# Side-chain swaps in a minibinder against a RelE/StbE family toxin

Target, an addiction module toxin of the RelE/StbE family from Bacteroidota: MAEIVWSKRAIKDIDEIATFISKDSPQYAEAQVRLFFEKVDILAQHPLIGRIVPELKISTVRQLLCGHYRIIYEIISEEQVGIITVHHAARLLKNNRGVKKLLRRNRK

Starting binder, 85 residues: QEEEEEEEEEEEDEYLSSKAQRQIRSLLNSWSAAMRAIEEAEEEAEEEEEEEEEEEEEELKAALEALAKLYQKAFIKGLRSILNQ

Here is the predicted structure of the unmutated complex.
Amino acid sequence: MAEIVWSKRAIKDIDEIATFISKDSPQYAEAQVRLFFEKVDILAQHPLIGRIVPELKISTVRQLLCGHYRIIYEIISEEQVGIITVHHAARLLKNNRGVKKLLRRNRK
Amino acid sequence: QEEEEEEEEEEEDEYLSSKAQRQIRSLLNSWSAAMRAIEEAEEEAEEEEEEEEEEEEEELKAALEALAKLYQKAFIKGLRSILNQ
């Protein structure tokens, strides 16, 4: 069973998403945020359940789909999974700052 | 051109401590519990509205919506406080 750790970036993404949704519905904002955490908790037992992110081609960097969002995560070790960003599926992943840093870290 | 040593970007990539993550879970649990209670109250108000007193039920529903917005704001405020630690 792997430990799930959240990056500050991923939590800031959740803040932005909840704020955006709550303009129309605090109920849907809560439901969406709760779903993010529920989906991520599955990774403790099934860290490989997400697909490899096709734009990145890094075997340890995978994604879960959650509504209109992609949860991008990395397998840090056999014991630890890190949540990198929660990304709106309609936006280009290459422009995501969390993803850019991940690509630089994986050079050499 | 981005620099790898930019402090703002590196801080955002840091993983949260176990304490911070427990605090976030506590905030979410409180928010979820409040939303369940509000939903239950709204369901009861709809039953009363069908029976008789529409004006009172509309006022109650408006108050419950305002309360839901307050709980959402409290969650966000707590989250931002944790992120700034």
């Amino acid at each position: 069973m792997a430990e799930i750790v959240w990056s500050k970036r991923a939590i800031k993404d959740i803040d932005e998403i909840a704020t955006f949704i709550s303009k129309d519905s605090p109920q849907y904002a809560e439901a969406q945020v709760r779903l993010f955490f529920e989906k991520v908790d599955i990774l403790a037992q099934h860290p490989l359940i997400g697909r490899i992110v096709p734009e990145l081609k890094i075997s340890t960097v995978r994604q879960l789909l959650c509504g209109h969002y992609r949860i991008i995560y990395e397998i840090i070790s056999e014991e630890q999974v890190g949540i990198i960003t929660v990304h709106h599926a309609a936006r280009l992943l290459k422009n995501n700052r969390g993803v850019k840093k991940l690509l630089r870290r994986n050079r050499k | 051109q981005e620099e790898e040593e930019e402090e703002e970007e590196e801080e955002e990539d840091e993983y949260l401590s176990s304490k911070a993550q427990r605090q976030i879970r506590s905030l979410l649990n409180s928010w979820s519990a409040a939303m369940r209670a509000i939903e239950e109250a709204e369901e009861e108000a709809e039953e009363e509205e069908e029976e008789e007193e529409e004006e009172e039920e509309e006022e109650l529903k408006a108050a419950l919506e305002a309360l839901a917005k307050l709980y959402q704001k409290a969650f966000i405020k707590g989250l931002r406080s944790i992120l700034n630690q």

The site combined several kinds of surface. The binder's acidic first helix lay against target R97, K101 and R104, and the following loop made backbone hydrogen bonds with target W6 and K8. Binder helices 2 and 3 covered a hydrophobic patch formed by target I11, V33 and F37, bordered by the acidic target residues D15, E30 and D41.

All structures here were modelled, and the effects on binding were predicted from those models rather than measured. Each variant was made from the running best and compared with it. Residues belong to the binder unless assigned to the target.

## E2→D and L16→F

With E2→D in helix 1 and L16→F in the loop, predicted affinity fell. Position 2 had no lasting target contact in either form. F16 kept leucine's backbone hydrogen bond to target W6 and its packing against target W6, K8 and I11, and also reached target S7. Further contacts appeared elsewhere, so the contacts did not explain the decline.

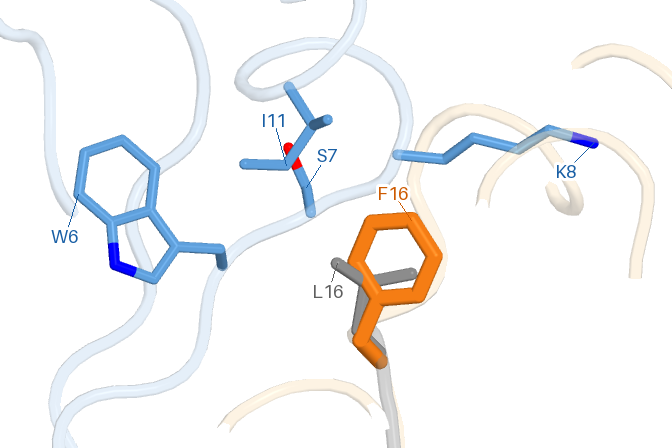
L16→F beside target W6, S7, K8 and I11, with the old side chain gray, the new one orange and target residues blue. Dashes in these pictures mark polar contacts in a single prediction; the discussion ignores those that don't recur across predictions.

## D13→A and S32→P

Pairing D13→A in helix 1 with S32→P in helix 2 made predicted affinity fall sharply. D13 had formed a salt bridge with target K101, and S32 a hydrogen bond with target E30. The variant could not be placed reliably on the target. Proline lacks a backbone amide hydrogen and may have disrupted the helix, although the pairing left each swap's share unknown.

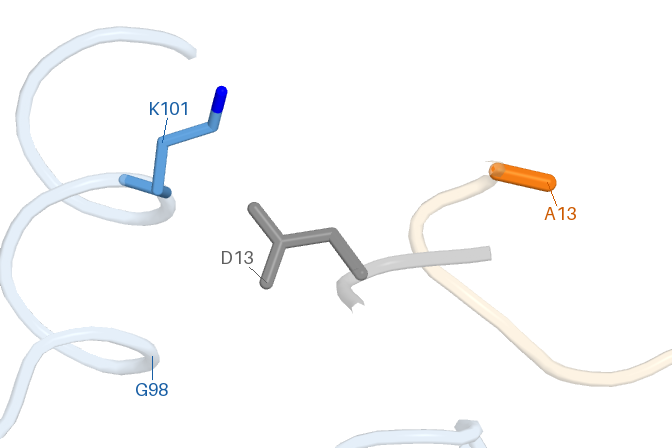
D13→A near target G98 and K101, with the variant laid onto the earlier design's pose.

## E12→D and W31→M

The swaps E12→D in helix 1 and W31→M in helix 2 lowered predicted affinity. E12 had made salt bridges with target R9 and K12, while W31 had rested against target A29, E30 and V33. Aspartate has a shorter reach and methionine a smaller packing surface, but the new binding geometry was too uncertain to show whether either mattered.

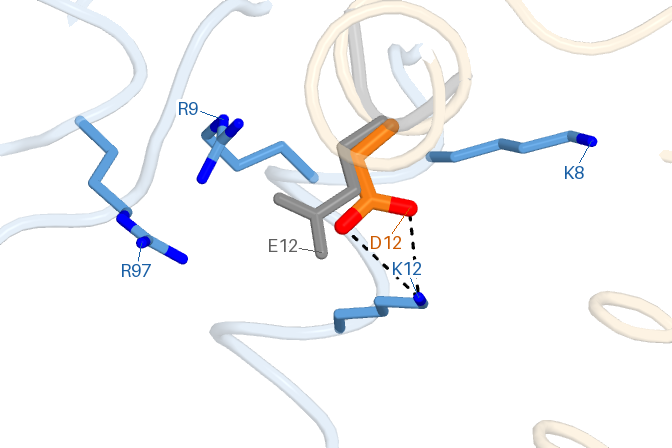
E12→D with target K8, R9, K12 and R97.

## Y15→I and L28→K

When Y15→I in the loop accompanied L28→K in helix 2, predicted affinity fell steeply. Y15 had spread across target V5, W6, S7, I76, G82 and I84 and hydrogen-bonded to target E74. L28 had lain against target R34 and F37. No dependable arrangement emerged for the variant; losing the broad ring and bringing a positive charge beside target R34 were both plausible costs.

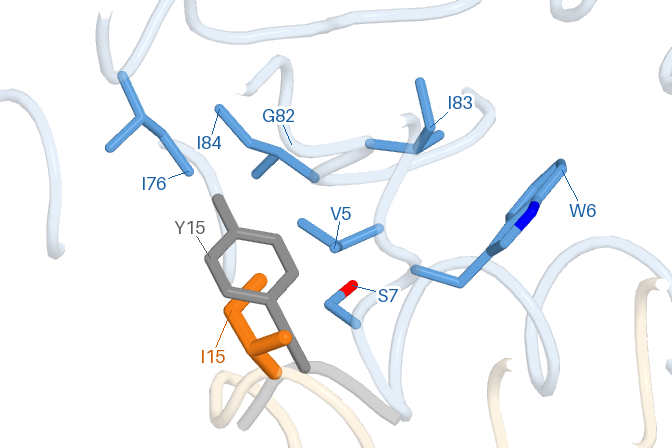
Y15→I among target V5, W6, S7, I76, G82, I83 and I84.

## Y15→T

On its own, Y15→T brought a fall in predicted affinity. Of tyrosine's partners, threonine retained only target V5, and the hydrogen bond to target E74 disappeared. Both side chains carry a hydroxyl, but threonine was probably too short to cover the target's strands or deliver that group to the carboxylate.

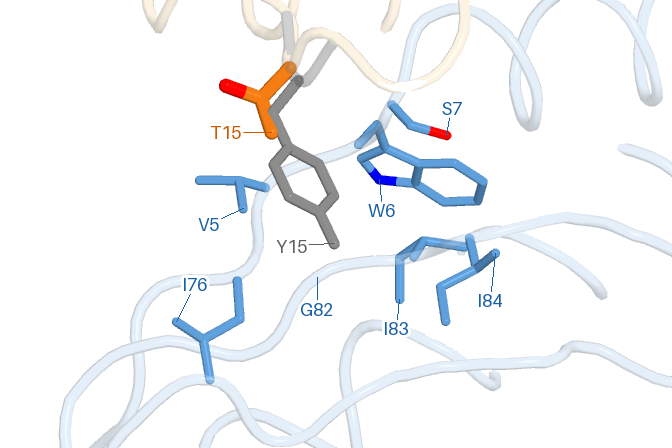
Y15→T against target V5, W6, S7, I76, G82, I83 and I84.

## D13→G

After D13→G, at the end of helix 1, predicted affinity rose. Glycine gave up the salt bridge to target K101 and only grazed that residue and target S7. Farther along the helix, however, E6, E9 and E10 gained packing against target R104, K100 and K101, respectively. Glycine's backbone freedom may have let the acidic helix settle against this basic surface. The variant replaced the starting design as the running best.

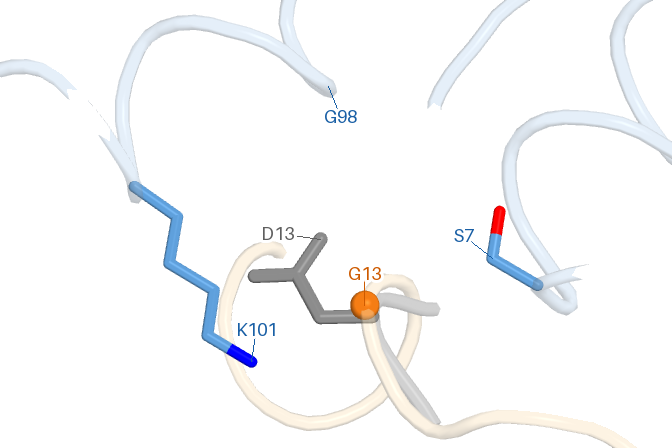
D13→G near target S7, G98 and K101.

## I76→T

The helix 3 swap I76→T left predicted affinity about level. Threonine lay against target D15 as isoleucine had, suggesting that this polar border accepted either branched side chain. The swap was not kept.

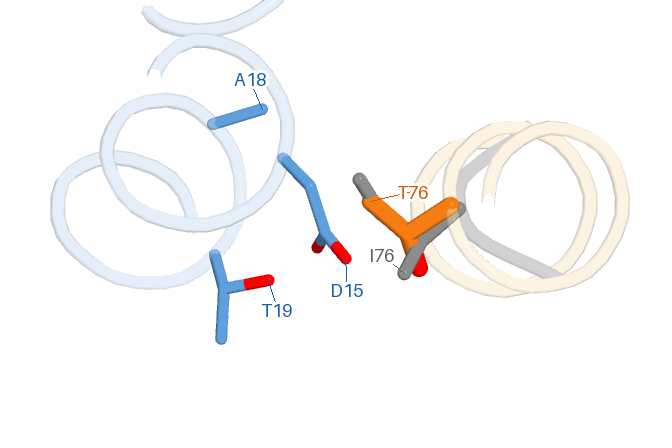
Binder I76→T beside target D15, A18 and T19.

## E39→N and E65→T

Together, E39→N in helix 2 and E65→T in helix 3 raised predicted affinity. Position 39 brushed target Q27 before and after, while position 65 went from no persistent contact to a glancing one with target P26. Such marginal contacts explained little. Removing negative charge from a very acidic binder may have helped, but neither swap was tested alone. Both joined D13→G in the running best.

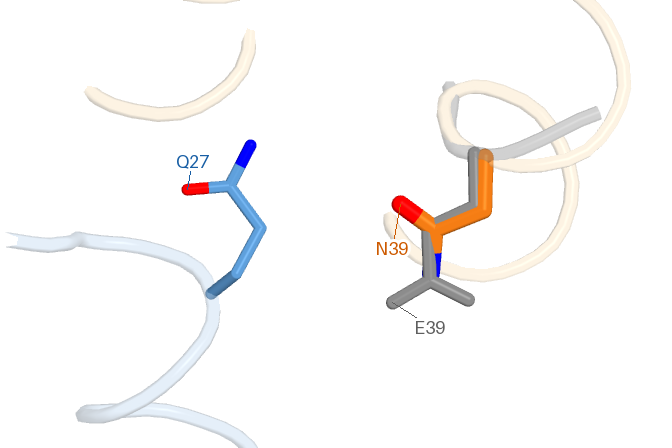
E39→N next to target Q27.

## L28→Y

With L28→Y in helix 2, predicted affinity fell. Tyrosine still met target R34 and F37, but R25 lost its packing against target F37 and S32 its hydrogen bond to target E30. The larger ring may have unsettled its neighbours in this version of the interface, despite some new contacts around the loop.

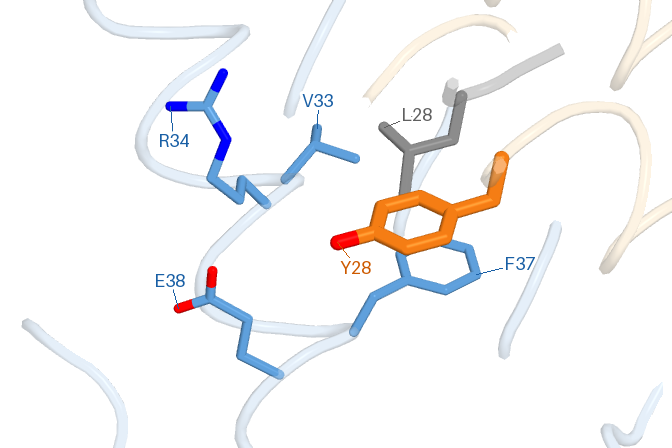
L28→Y with target V33, R34, F37 and E38.

## S32→N

The single swap S32→N produced a large fall in predicted affinity. Serine's hydrogen bond to target E30 vanished, and asparagine found no stable partner on the target. I24 also shifted from target F37 to target W6, and E10 lost its salt bridge to target R104. Polarity alone was apparently insufficient: this helical position seemed to suit a small hydrogen-bond donor, consistent with the earlier proline variant.

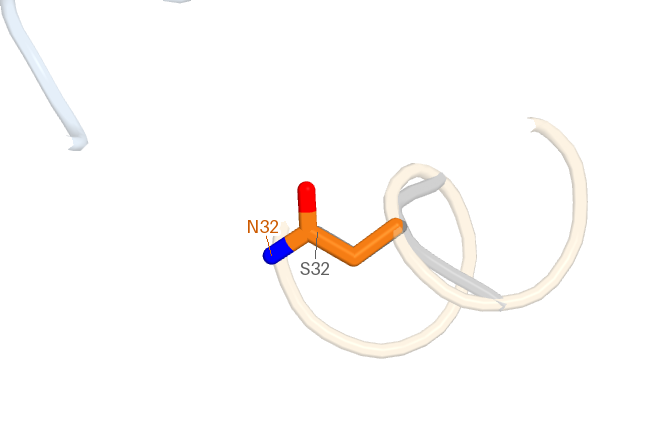
S32→N with the old binder laid onto the new pose and no target residue close enough to be drawn.

## L28→A and L83→S

Combining L28→A with L83→S, near the end of helix 3, sent predicted affinity far down. L28 had contacted target R34 and F37, and L83 target K8 and I11. Modelling gave no trustworthy placement afterward. Both swaps removed nonpolar bulk, probably weakening the packing at separate parts of the site, but their effects could not be separated.

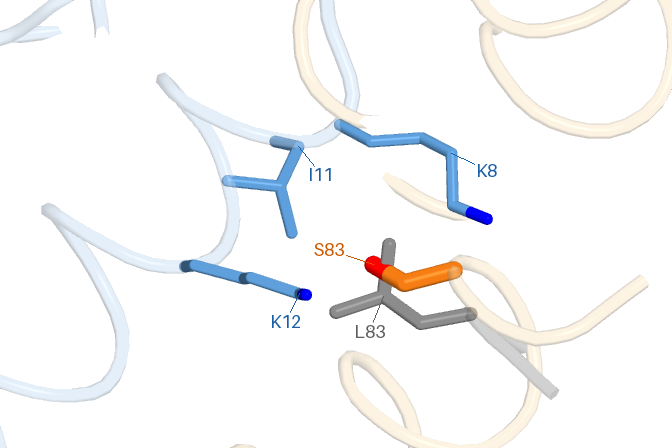
L83→S beside target K8, I11 and K12.

## Q21→W

Early in helix 2, Q21→W caused predicted affinity to fall greatly. Glutamine had touched target V5 and hydrogen-bonded to the backbone of target W6. Tryptophan instead pressed against target W6, I11 and F37, while L16 lost its packing with target W6 and I24 with target I11. The indole appeared to compete for surface that the binder already covered, sacrificing a hydrogen bond as well.

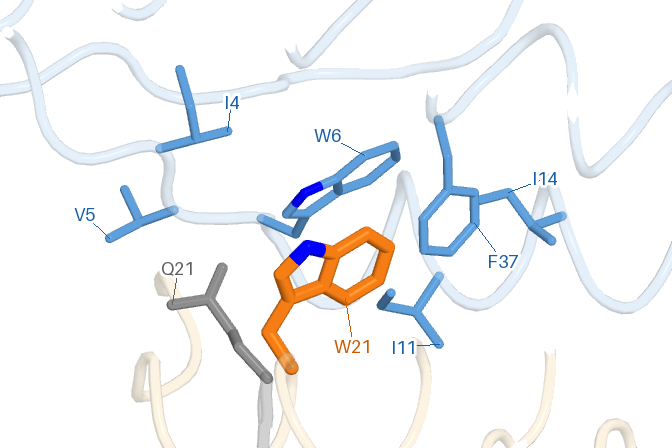
Q21→W among target I4, V5, W6, I11, I14 and F37.

## W31→L and Q72→M

With W31→L in helix 2 and Q72→M in helix 3, predicted affinity rose. Tryptophan had covered target A29, E30 and V33, whereas leucine met only target E30. Position 72 exchanged glutamine's hydrogen bond to target S22 for methionine packing against target A29 and E30. Nearby, M35 reached target P26, and binder I76 moved from target D15 to target A18 and T19.

Flexible, nonpolar methionine may have filled space vacated by the indole, allowing the helices to repack. The gain belonged to the pair, and both swaps entered the running best.

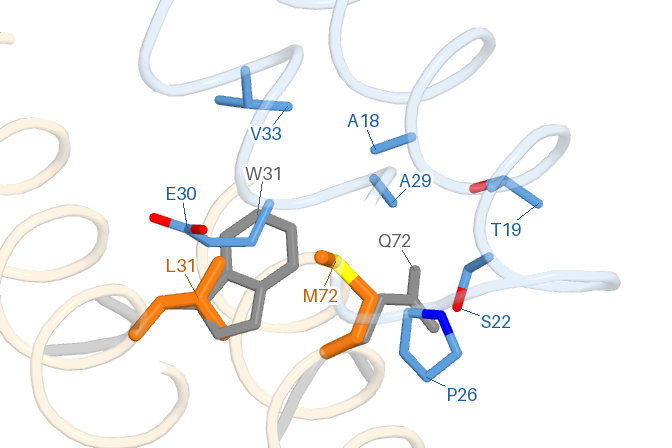
Q72→M and W31→L with target A18, T19, S22, P26, A29, E30 and V33.

## E8→D and L28→Y

A variant carrying E8→D and L28→Y showed essentially unchanged predicted affinity. The shorter D8 lost glutamate's salt bridge to target R97 and only skimmed target K101. Y28 kept leucine's contacts with target R34 and F37 and added target V33, which position 31 no longer covered. The smaller L31 may have made room for tyrosine this time, though the accompanying swap clouded the comparison. Neither was retained.

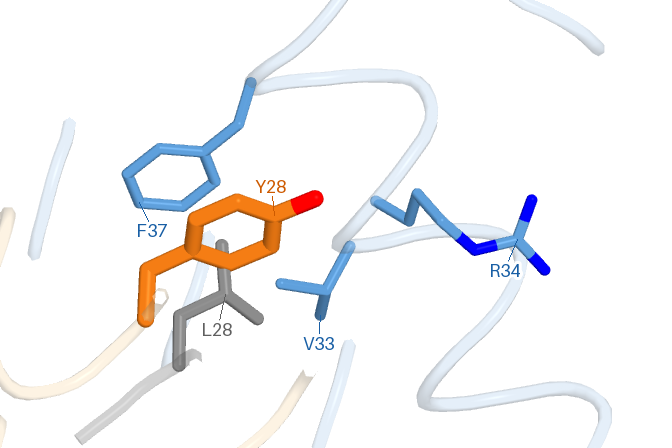
L28→Y against target V33, R34 and F37.

## I38→S and F75→V

Following I38→S in helix 2 and F75→V in helix 3, predicted affinity fell by a wide margin. I38 had scarcely reached target Q27, while F75 had rested on target V33. The variant's position on the target was unresolved. Valine may have been too short to replace the ring, and either swap could have weakened packing between the binder's own helices.

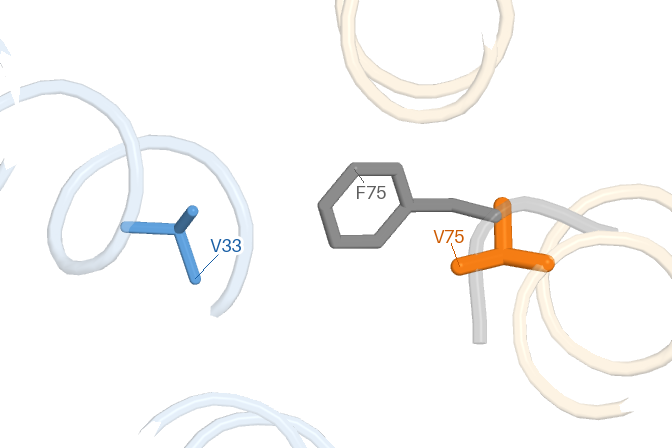
F75→V near target V33, with the variant laid onto the earlier design's pose.

## E12→Q

The swap E12→Q made little difference to predicted affinity and was set aside. Glutamine lost the salt bridges to target R9, K12 and R97, but kept packing and backbone pairing with target R9 and formed another hydrogen bond to it. The negative charge therefore seemed dispensable when a polar side chain of similar length remained.

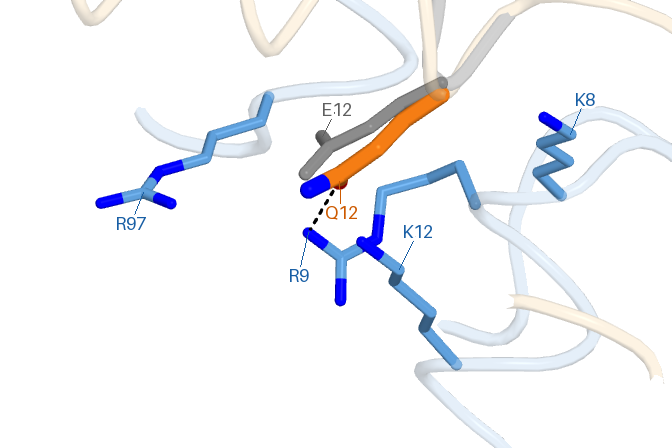
E12→Q beside target K8, R9, K12 and R97.

## E9→K and E14→L

With E9→K in helix 1 and E14→L in the loop, predicted affinity held steady. K9 lost glutamate's salt bridge to target R104 but made a backbone hydrogen bond to target K101. L14 lost the salt bridge to target K8 while preserving their backbone pairing. These ion pairs probably contributed little net energy, as is common where water competes for charged groups. The running best stayed as it was.

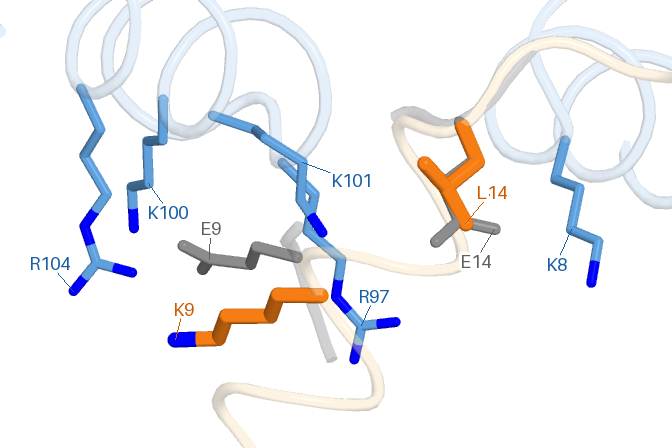
E14→L and E9→K with target K8, R97, K100, K101 and R104.

## E10→M and F75→Y

Introducing E10→M alongside F75→Y lowered predicted affinity. E10 had formed salt bridges with target K101 and R104, whereas methionine hardly touched target K101. Y75 met target V33 just as phenylalanine had. The cost could have come from the lost charge pairing, from placing a hydroxyl in nonpolar surroundings, or from both.

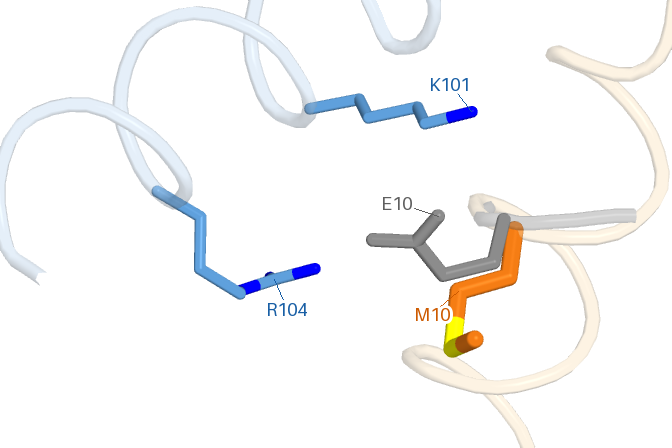
E10→M near target K101 and R104.

## R25→L

After R25→L in helix 2, predicted affinity remained much the same. Leucine preserved the packing against target F37 without arginine's salt bridge to target D41, and Q21 gained a hydrogen bond to the backbone of target I4. An aliphatic surface seemed sufficient here, but the swap was not carried forward.

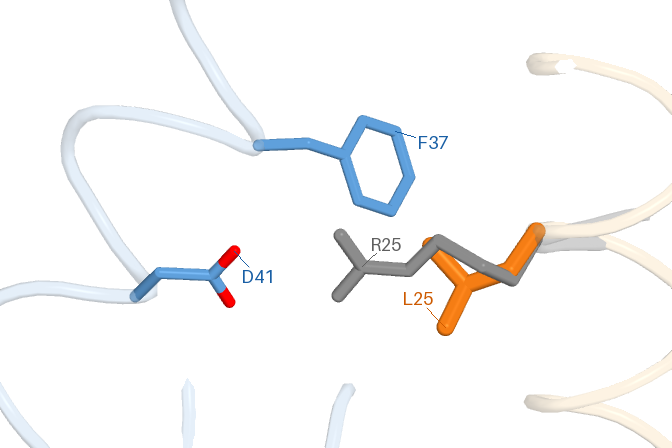
R25→L beside target F37 and D41.

## The final design

The best design overall carried D13→G, W31→L, E39→N, E65→T and Q72→M. Its predicted affinity was far above that of the starting binder, and its interface was modelled with confidence.

Final binder: QEEEEEEEEEEEGEYLSSKAQRQIRSLLNSLSAAMRAINEAEEEAEEEEEEEEEEEEEELKAALTALAKLYMKAFIKGLRSILNQ

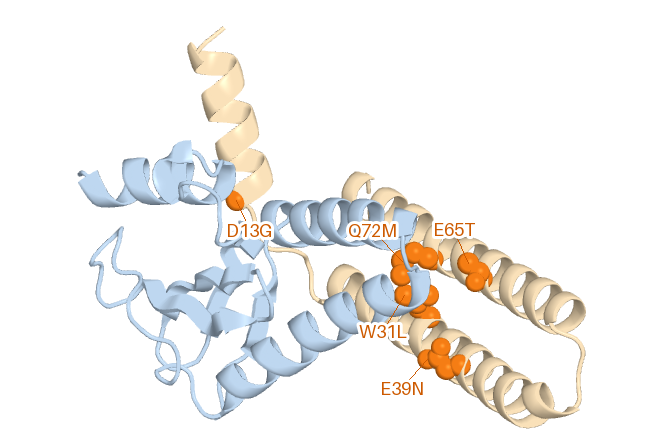
The whole final complex, with the target pale blue, the binder pale orange and the side chains that differ from the start as orange spheres.

## What the predictions favored

Along the target's strands, the predictions favored backbone pairing by the binder loop, a broad tyrosine at position 15 reaching target E74, and glutamine at 21 bonding to the backbone of target W6. Threonine at 15 and tryptophan at 21 were choices to avoid.

Over the target's helices, the favored interface used nonpolar I24, L28, F75 and L83, with a small serine at 32 bonding to target E30. Variants that shrank L28, F75 or L83 fared poorly, although all involved paired swaps. Asparagine at 32 was strongly disfavored, as were the pairs containing proline at 32 or lysine at 28. Tolerance of tyrosine at 28 depended on context.

The predicted gains came from glycine at 13, leucine at 31 together with methionine at 72, and neutral polar residues at 39 and 65 together. An acidic first helix still faced the target's basic surface, yet variants that lost salt bridges from positions 8, 9, 12, 14 or 25 held about level. The predictions thus favored side chains that fitted alongside their neighbours and preserved well-placed hydrogen bonds, while added bulk offered no advantage in itself.